Editing a nanobody against NAD(P)H dehydrogenase (quinone)

The target, a eukaryotic NAD(P)H dehydrogenase (quinone) or one domain of it: MTVKIYILFYSTYGHTYKLALQQQKGVNSVEGVESILYQVPETLPPEILEKIHAPPKPDVPTLEVQQLPDADGFIFGFPTRYGTMPAQFKAFWDGTGGLWAKGSLVGKPATMFTSTASQGGGQETTILTSLSNFVHHGMIYVPPGYAFGAPMYRLDEAITL

The starting nanobody: QVQLQESGGGLVQAGGSLRLSCAASGSISSIIGMGWYRQAPGKQREFVAISYIEKNFYAGSVKGRFTISRDNAKNTVYLQMNSLEPEDTAVYYCNVVTLLSRYWGQGTQVTVSA

Folding the sequences together gives this model.
Amino acid sequence: MTVKIYILFYSTYGHTYKLALQQQKGVNSVEGVESILYQVPETLPPEILEKIHAPPKPDVPTLEVQQLPDADGFIFGFPTRYGTMPAQFKAFWDGTGGLWAKGSLVGKPATMFTSTASQGGGQETTILTSLSNFVHHGMIYVPPGYAFGAPMYRLDEAITL
Amino acid sequence: QVQLQESGGGLVQAGGSLRLSCAASGSISSIIGMGWYRQAPGKQREFVAISYIEKNFYAGSVKGRFTISRDNAKNTVYLQMNSLEPEDTAVYYCNVVTLLSRYWGQGTQVTVSA
């Protein structure tokens, strides 16, 4: 049976998208595991995106919250914003109340990575502040690996637990 | 570095109860979750229960029969297993998660006879 991992990201300037592609390479190298790449919906108006010089969104399907239970596990990726996830990603989590009520994500392994483009650290703070979404859904937090691009988020450990 | 010591396993008749314990020692200041997994012969290791600081969660197959609890002062997690069935026979592994690392115990055998 093939284990299905959703890689779900938000990226304003493409940095996190490039990291998500590297995650996908890593996951797809594991026998019996496949990954599907998705992005969360944008929440900023187009005029604001133009003002901040955001490039066009990547050609990646948007995930709807009802699709989350279809995956066996998750890798969530986003830039850090003042030591926390961006509003776009939190808006996605805010839509998961129905899944929360049913416990639809209980026991599913989940990990996250964050872009360091914001310099000065904050990866640990962003992970810590984002972790509450996993905890309240009963997901199994899998800590991120030591080095990006080295032997990496090995969801085979998380899935086979 | 976190070290884990499980105890409390054994042989019990169907319908019986056991209580597992797992004590964590070493660099324990950043533990965010403690839980239990199990592995039956020829099967993959599977989630049983996890205790986060605020909430506990259970696999569907054990919900209502098993209760997880923590003693944070002792960094110990417990699994009270009631109404045991032969299908619960497995090696039970303690698992501890910190922000950056996961740790596993050596496992303790639980055998439920018909």

The site combines a helical surface, running from target E124 to H137, with the loop that follows from G138 to Y146. Target V106, G107 and L161 also take part. The nanobody meets it with all three CDRs and some framework. Numbering is sequential along each chain and follows no antibody scheme.

All structures and outcomes here come from prediction, and none has been measured. Each step edits the nanobody and is compared with the baseline, the best design so far.

Step 1 is G33A, in CDR1, where the glycine makes no consistent contact with the target. The edit is expected to enhance affinity and enters the baseline. Alanine makes no consistent contact either, so the interface offers no explanation, though replacing a flexible glycine may steady the loop.

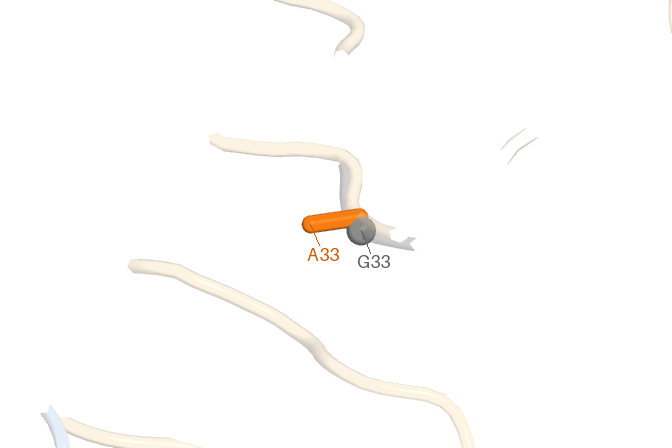
G33A, with no target residue near enough to draw; close-ups show the old side chain in gray, the new in orange and target residues in blue. Each close-up shows one of several predicted models, with close polar atoms joined by dashes; only those that persist from model to model count as bonds in the text.

Step 2, L99P, changes a CDR3 leucine that lies against target I127 and L128 and hydrogen-bonds through its backbone to Y141. This is computed to be strongly unfavorable. Proline keeps the bond and the L128 contact but loses I127, so it probably covers too little of the helix.

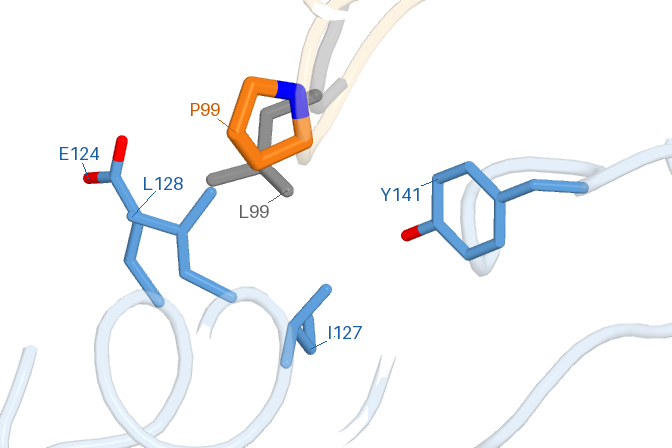
L99P beside target E124, I127, L128 and Y141.

Step 3 makes Y52W in CDR2. The tyrosine rests on target V135 and hydrogen-bonds to the backbone of M139 and Y141. The swap is expected to reduce affinity sharply. Tryptophan touches V135 and Y141, but the hydrogen bonds are gone, suggesting that a larger ring cannot make up for the hydroxyl.

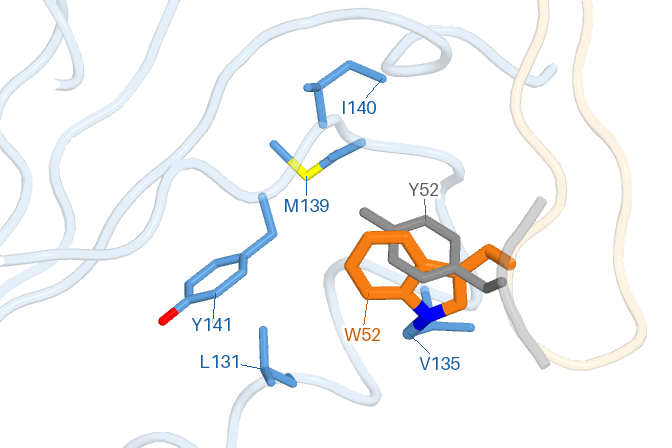
Y52W with target L131, V135, M139, I140 and Y141.

Step 4, Y52Q, replaces the same tyrosine between target V135 and the loop backbone. The computed effect is very unfavorable. Yet glutamine preserves the V135 contact and the hydrogen bonds, and nanobody I53 now reaches V135 too. The contacts do not account for the loss; perhaps a rigid ring fills the space and positions its donor better than a flexible amide.

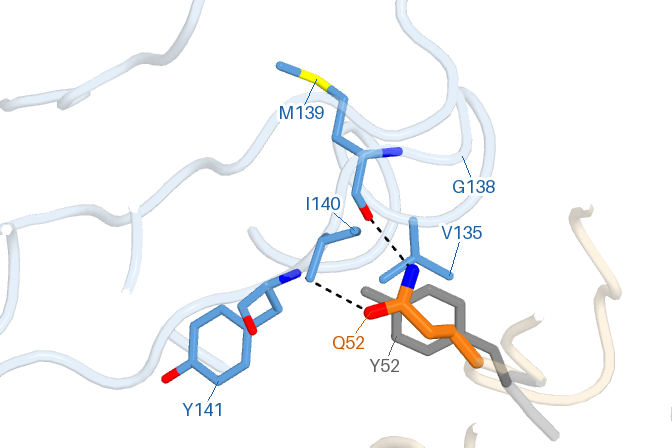
Y52Q with target V135 and G138 through Y141.

Step 5 is S101A, at a CDR3 serine that only grazes target P143. Expected affinity is essentially unchanged, and the serine stays. Alanine grazes P143 in the same way, so the hydroxyl seems to contribute little.

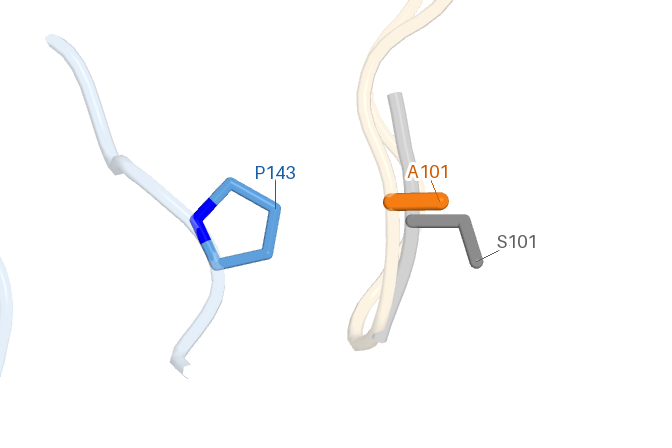
S101A next to target P143.

In step 6, Y52L puts leucine in place of the tyrosine that links target V135, M139 and Y141. A large reduction in affinity is expected. The complex can no longer be modelled with confidence, plausibly because leucine has neither the ring nor a polar group for the target backbone.

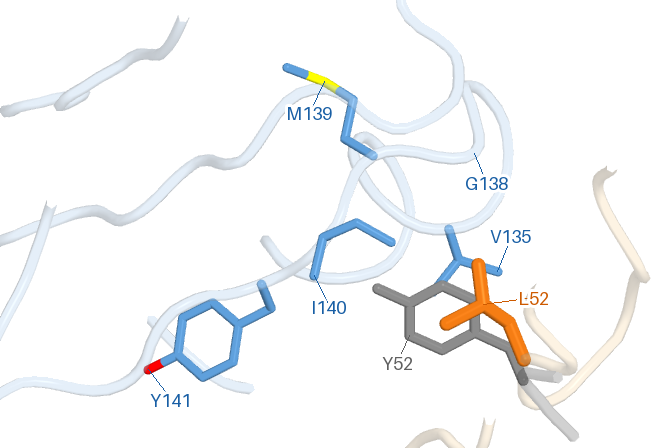
Y52L near target V135 and G138 through Y141.

Step 7, I50L, alters the CDR2 isoleucine that sits against target I140. It is computed to be neutral and is not kept. Leucine makes the same contact, which apparently accepts either branching pattern.

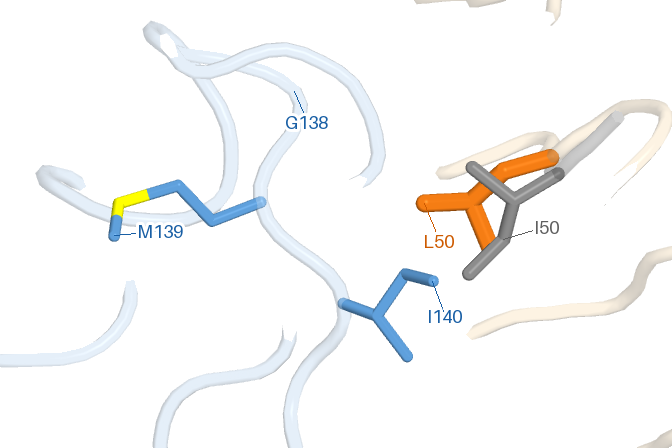
I50L beside target G138, M139 and I140.

Step 8 combines K55H+L100F. In CDR2, K55 touches target H136, while L100 in CDR3 only brushes target E124, P143, G145 and Y146. The pair is expected to enhance affinity, and both edits join the baseline. H55 contacts V135 as well as H136, and F100 settles against E124. Each ring may offer a broader surface to the target, but the credit cannot be divided between them.

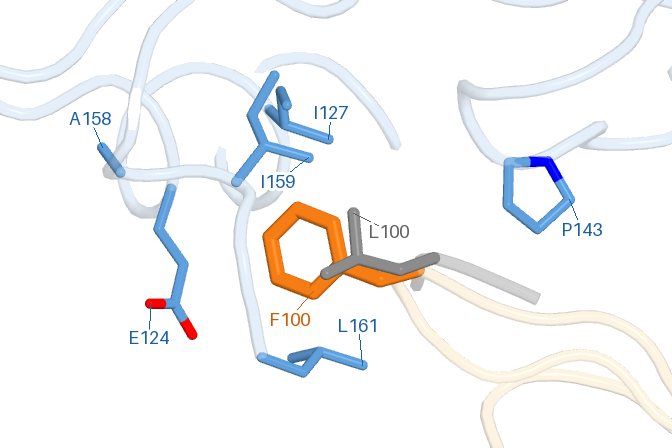
L100F with target E124, I127, P143, A158, I159 and L161.

Step 9 tries L99P on this baseline, where the leucine contacts target E124 and I127 and keeps its backbone bond to Y141. The edit is computed to be unfavorable. Proline holds the bond but trades E124 and I127 for L128, while nanobody I32 gains a contact with target Y141. Both proline variants lose I127, which points to the value of leucine's reach.

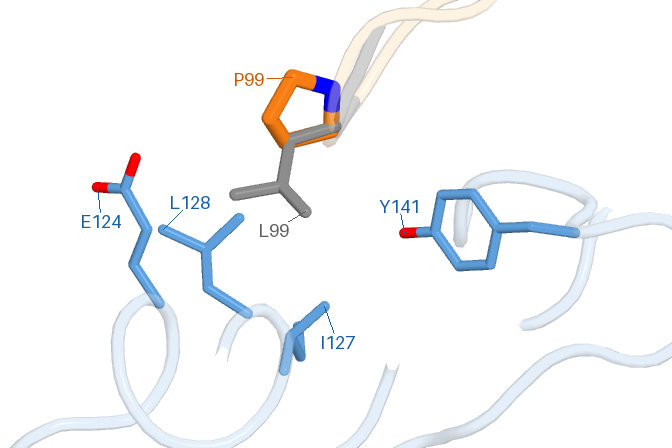
L99P among target E124, I127, L128 and Y141.

Step 10 is Y52T+T98Y. Y52 has its usual hold on target V135, M139 and Y141, and T98 in CDR3 lightly touches target Y141 and P143. Together the edits are expected to reduce affinity greatly. No reliable binding arrangement emerges. Given the other substitutions at 52, losing that tyrosine could be enough, so T98Y cannot be judged separately.

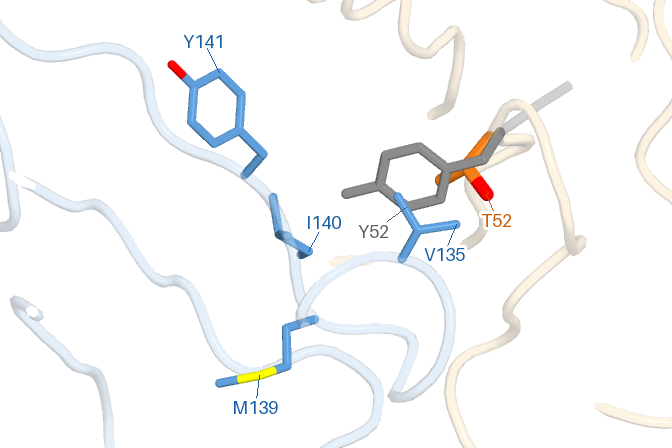
Y52T, laid onto the baseline's pose, with target V135, M139, I140 and Y141.

Step 11, F57N, replaces a CDR2 phenylalanine that spans target V106, V135, H137 and G138. The result is computed to be highly unfavorable. Asparagine retains only G138 and is probably too small and polar to cover this largely nonpolar patch.

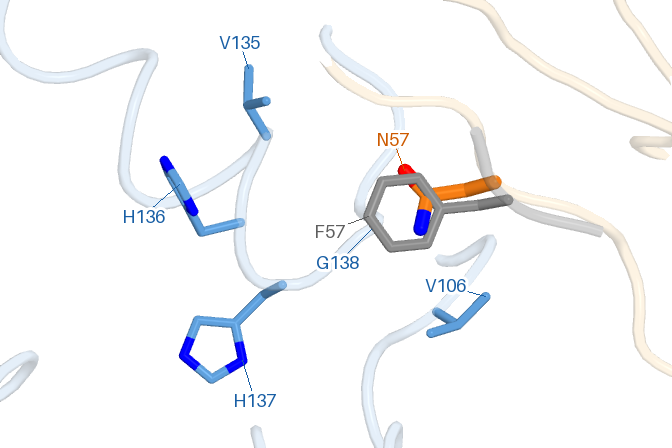
F57N with target V106 and V135 through G138.

Step 12 makes V97T in CDR3, where valine lies against target Y141 and P143. This is computed to be favorable, and T97 is carried forward. Threonine has nearly the same shape and touches the same residues. Its hydroxyl may suit the local environment, but no new bond to the target explains the gain.

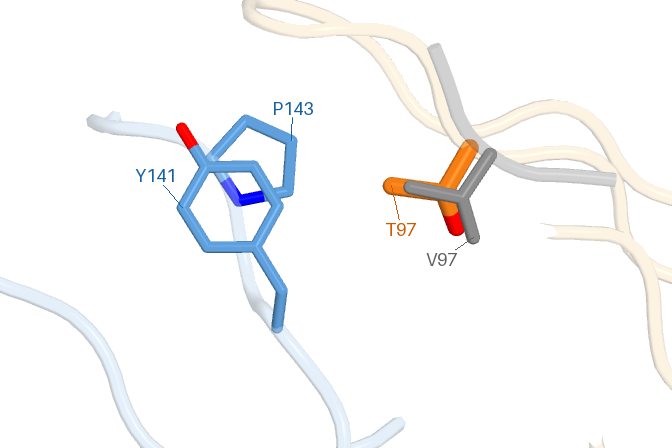
V97T against target Y141 and P143.

Step 13 pairs I50P+R102V. I50 contacts target I140, and R102 in CDR3 rests on target P143 while hydrogen-bonding to the Y141 backbone. Expected affinity falls steeply. P50 has no lasting target contact, and V102 keeps P143 but cannot form the bond, although framework F47 picks up target V106. Either loss could be responsible, and proline may also distort the strand leading into CDR2.

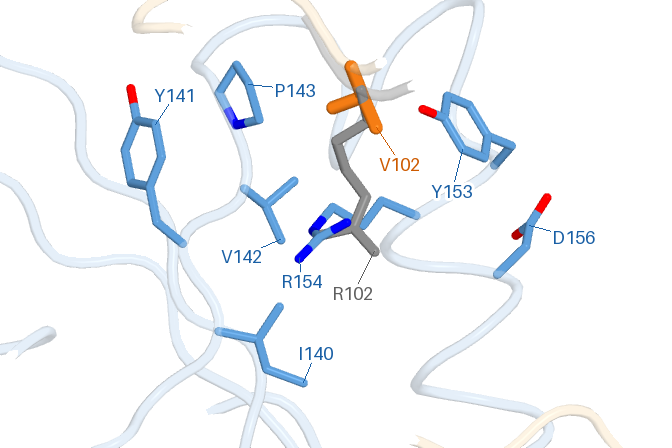
R102V with target I140 through P143, Y153, R154 and D156.

Step 14, T98W+S101V, changes CDR3 residues with only glancing contacts, T98 with target Y141 and P143, and S101 with P143 and Y146. The combination is computed to be severely unfavorable. The prediction yields no dependable complex. Added bulk may disturb the loop's shape, though neither edit is tested alone.

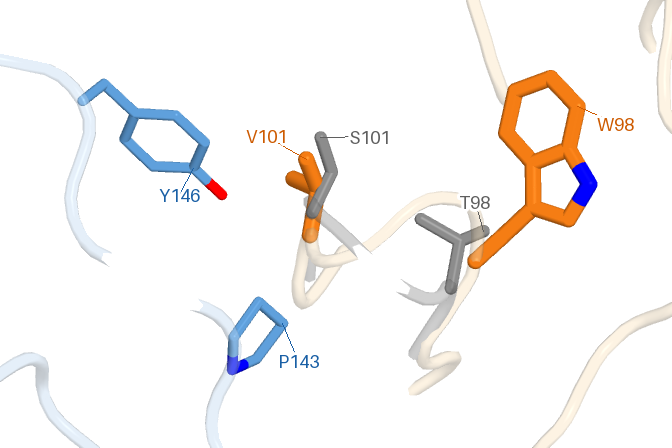
T98W+S101V, laid onto the baseline's pose, near target P143 and Y146.

Step 15 is Y52K, at the tyrosine that sits on target V135 and bonds to the M139 and Y141 backbone. It is expected to reduce affinity substantially. The binding mode becomes uncertain. Lysine can donate hydrogen bonds, but a flexible, charged chain is likely a poor substitute for the phenol ring here.

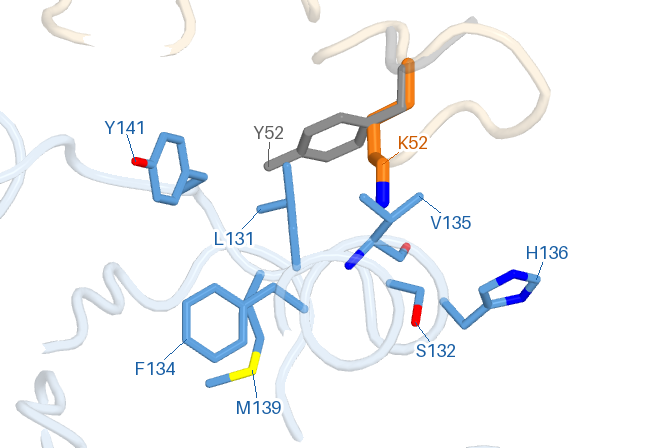
Y52K, laid onto the baseline's pose, with target L131, S132, F134, V135, H136, M139 and Y141.

Step 16 makes F100L+S101G. In the current baseline F100 contacts target E124, I127 and P144, while S101 skims P143 and Y146. The computed outcome is unfavorable. L100 merely brushes P143 and Y146, G101 grazes P143, and neighboring L99 loses target I127. This fits a useful role for the aromatic ring, but glycine could also be loosening CDR3.

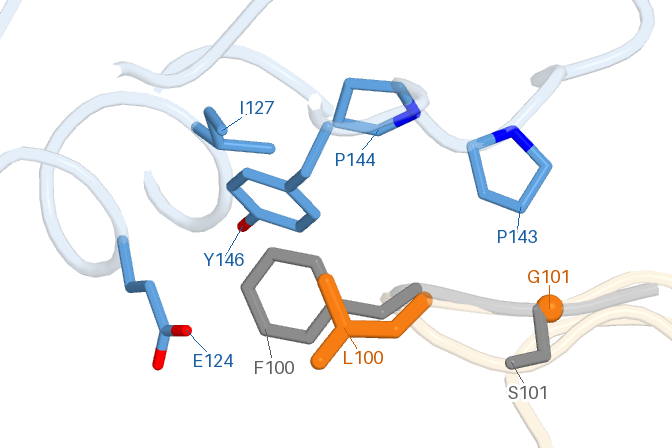
F100L+S101G with target E124, I127, P143, P144 and Y146.

Step 17, F57I, exchanges the ring over target V106, V135, H137 and G138 for a branched chain. The edit is expected to reduce affinity. Isoleucine reaches only G138, and framework Y37 loses its contact with target I140. Since asparagine shrinks the footprint in the same way, hydrophobicity alone seems insufficient without the ring's breadth.

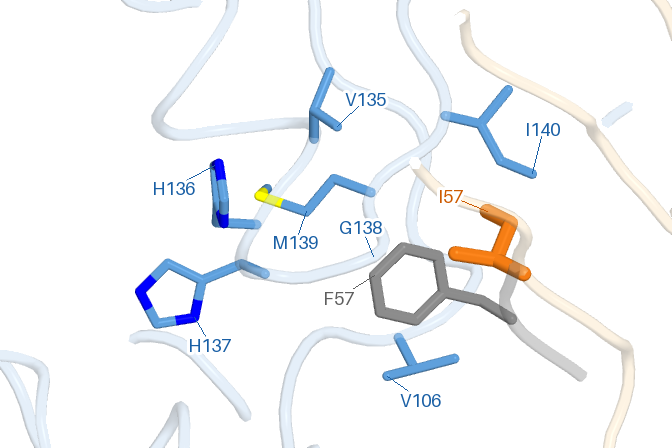
F57I with target V106 and V135 through I140.

The best design overall carries G33A+K55H+V97T+L100F. It has a confidently modelled interface and is computed to be far more favorable than the start.

Its sequence: QVQLQESGGGLVQAGGSLRLSCAASGSISSIIAMGWYRQAPGKQREFVAISYIEHNFYAGSVKGRFTISRDNAKNTVYLQMNSLEPEDTAVYYCNVTTLFSRYWGQGTQVTVSA

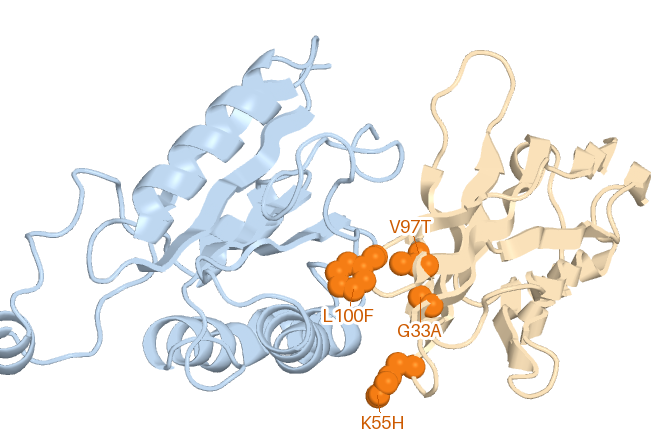
The final complex, with the target in pale blue, the nanobody in pale orange and the side chains that differ from the start as orange spheres.

The predictions favor a binder that covers this target's nonpolar surface while hydrogen-bonding to the exposed backbone of M139 and Y141. In CDR2, that means tyrosine at 52, resting on target V135 and bonding to the loop, and a broad phenylalanine at 57 across target V106, V135, H137 and G138. Position 50 takes isoleucine or leucine against target I140, which framework Y37 and F47 also cover.

In CDR3, they favor leucine at 99 along the target's I127 helix and threonine at 97 against Y141 and P143. The best design also keeps R102, which bonds to the target Y141 backbone, although its role is never isolated. Histidine at 55 and phenylalanine at 100 are favored as a pair, and alanine at 33 is preferred without touching the target.

The changes to avoid, on these predictions, are replacing Y52, shrinking F57 and putting proline at 99. Proline at 50 and large aromatics at 98 also deserve caution, though they appear only alongside other edits.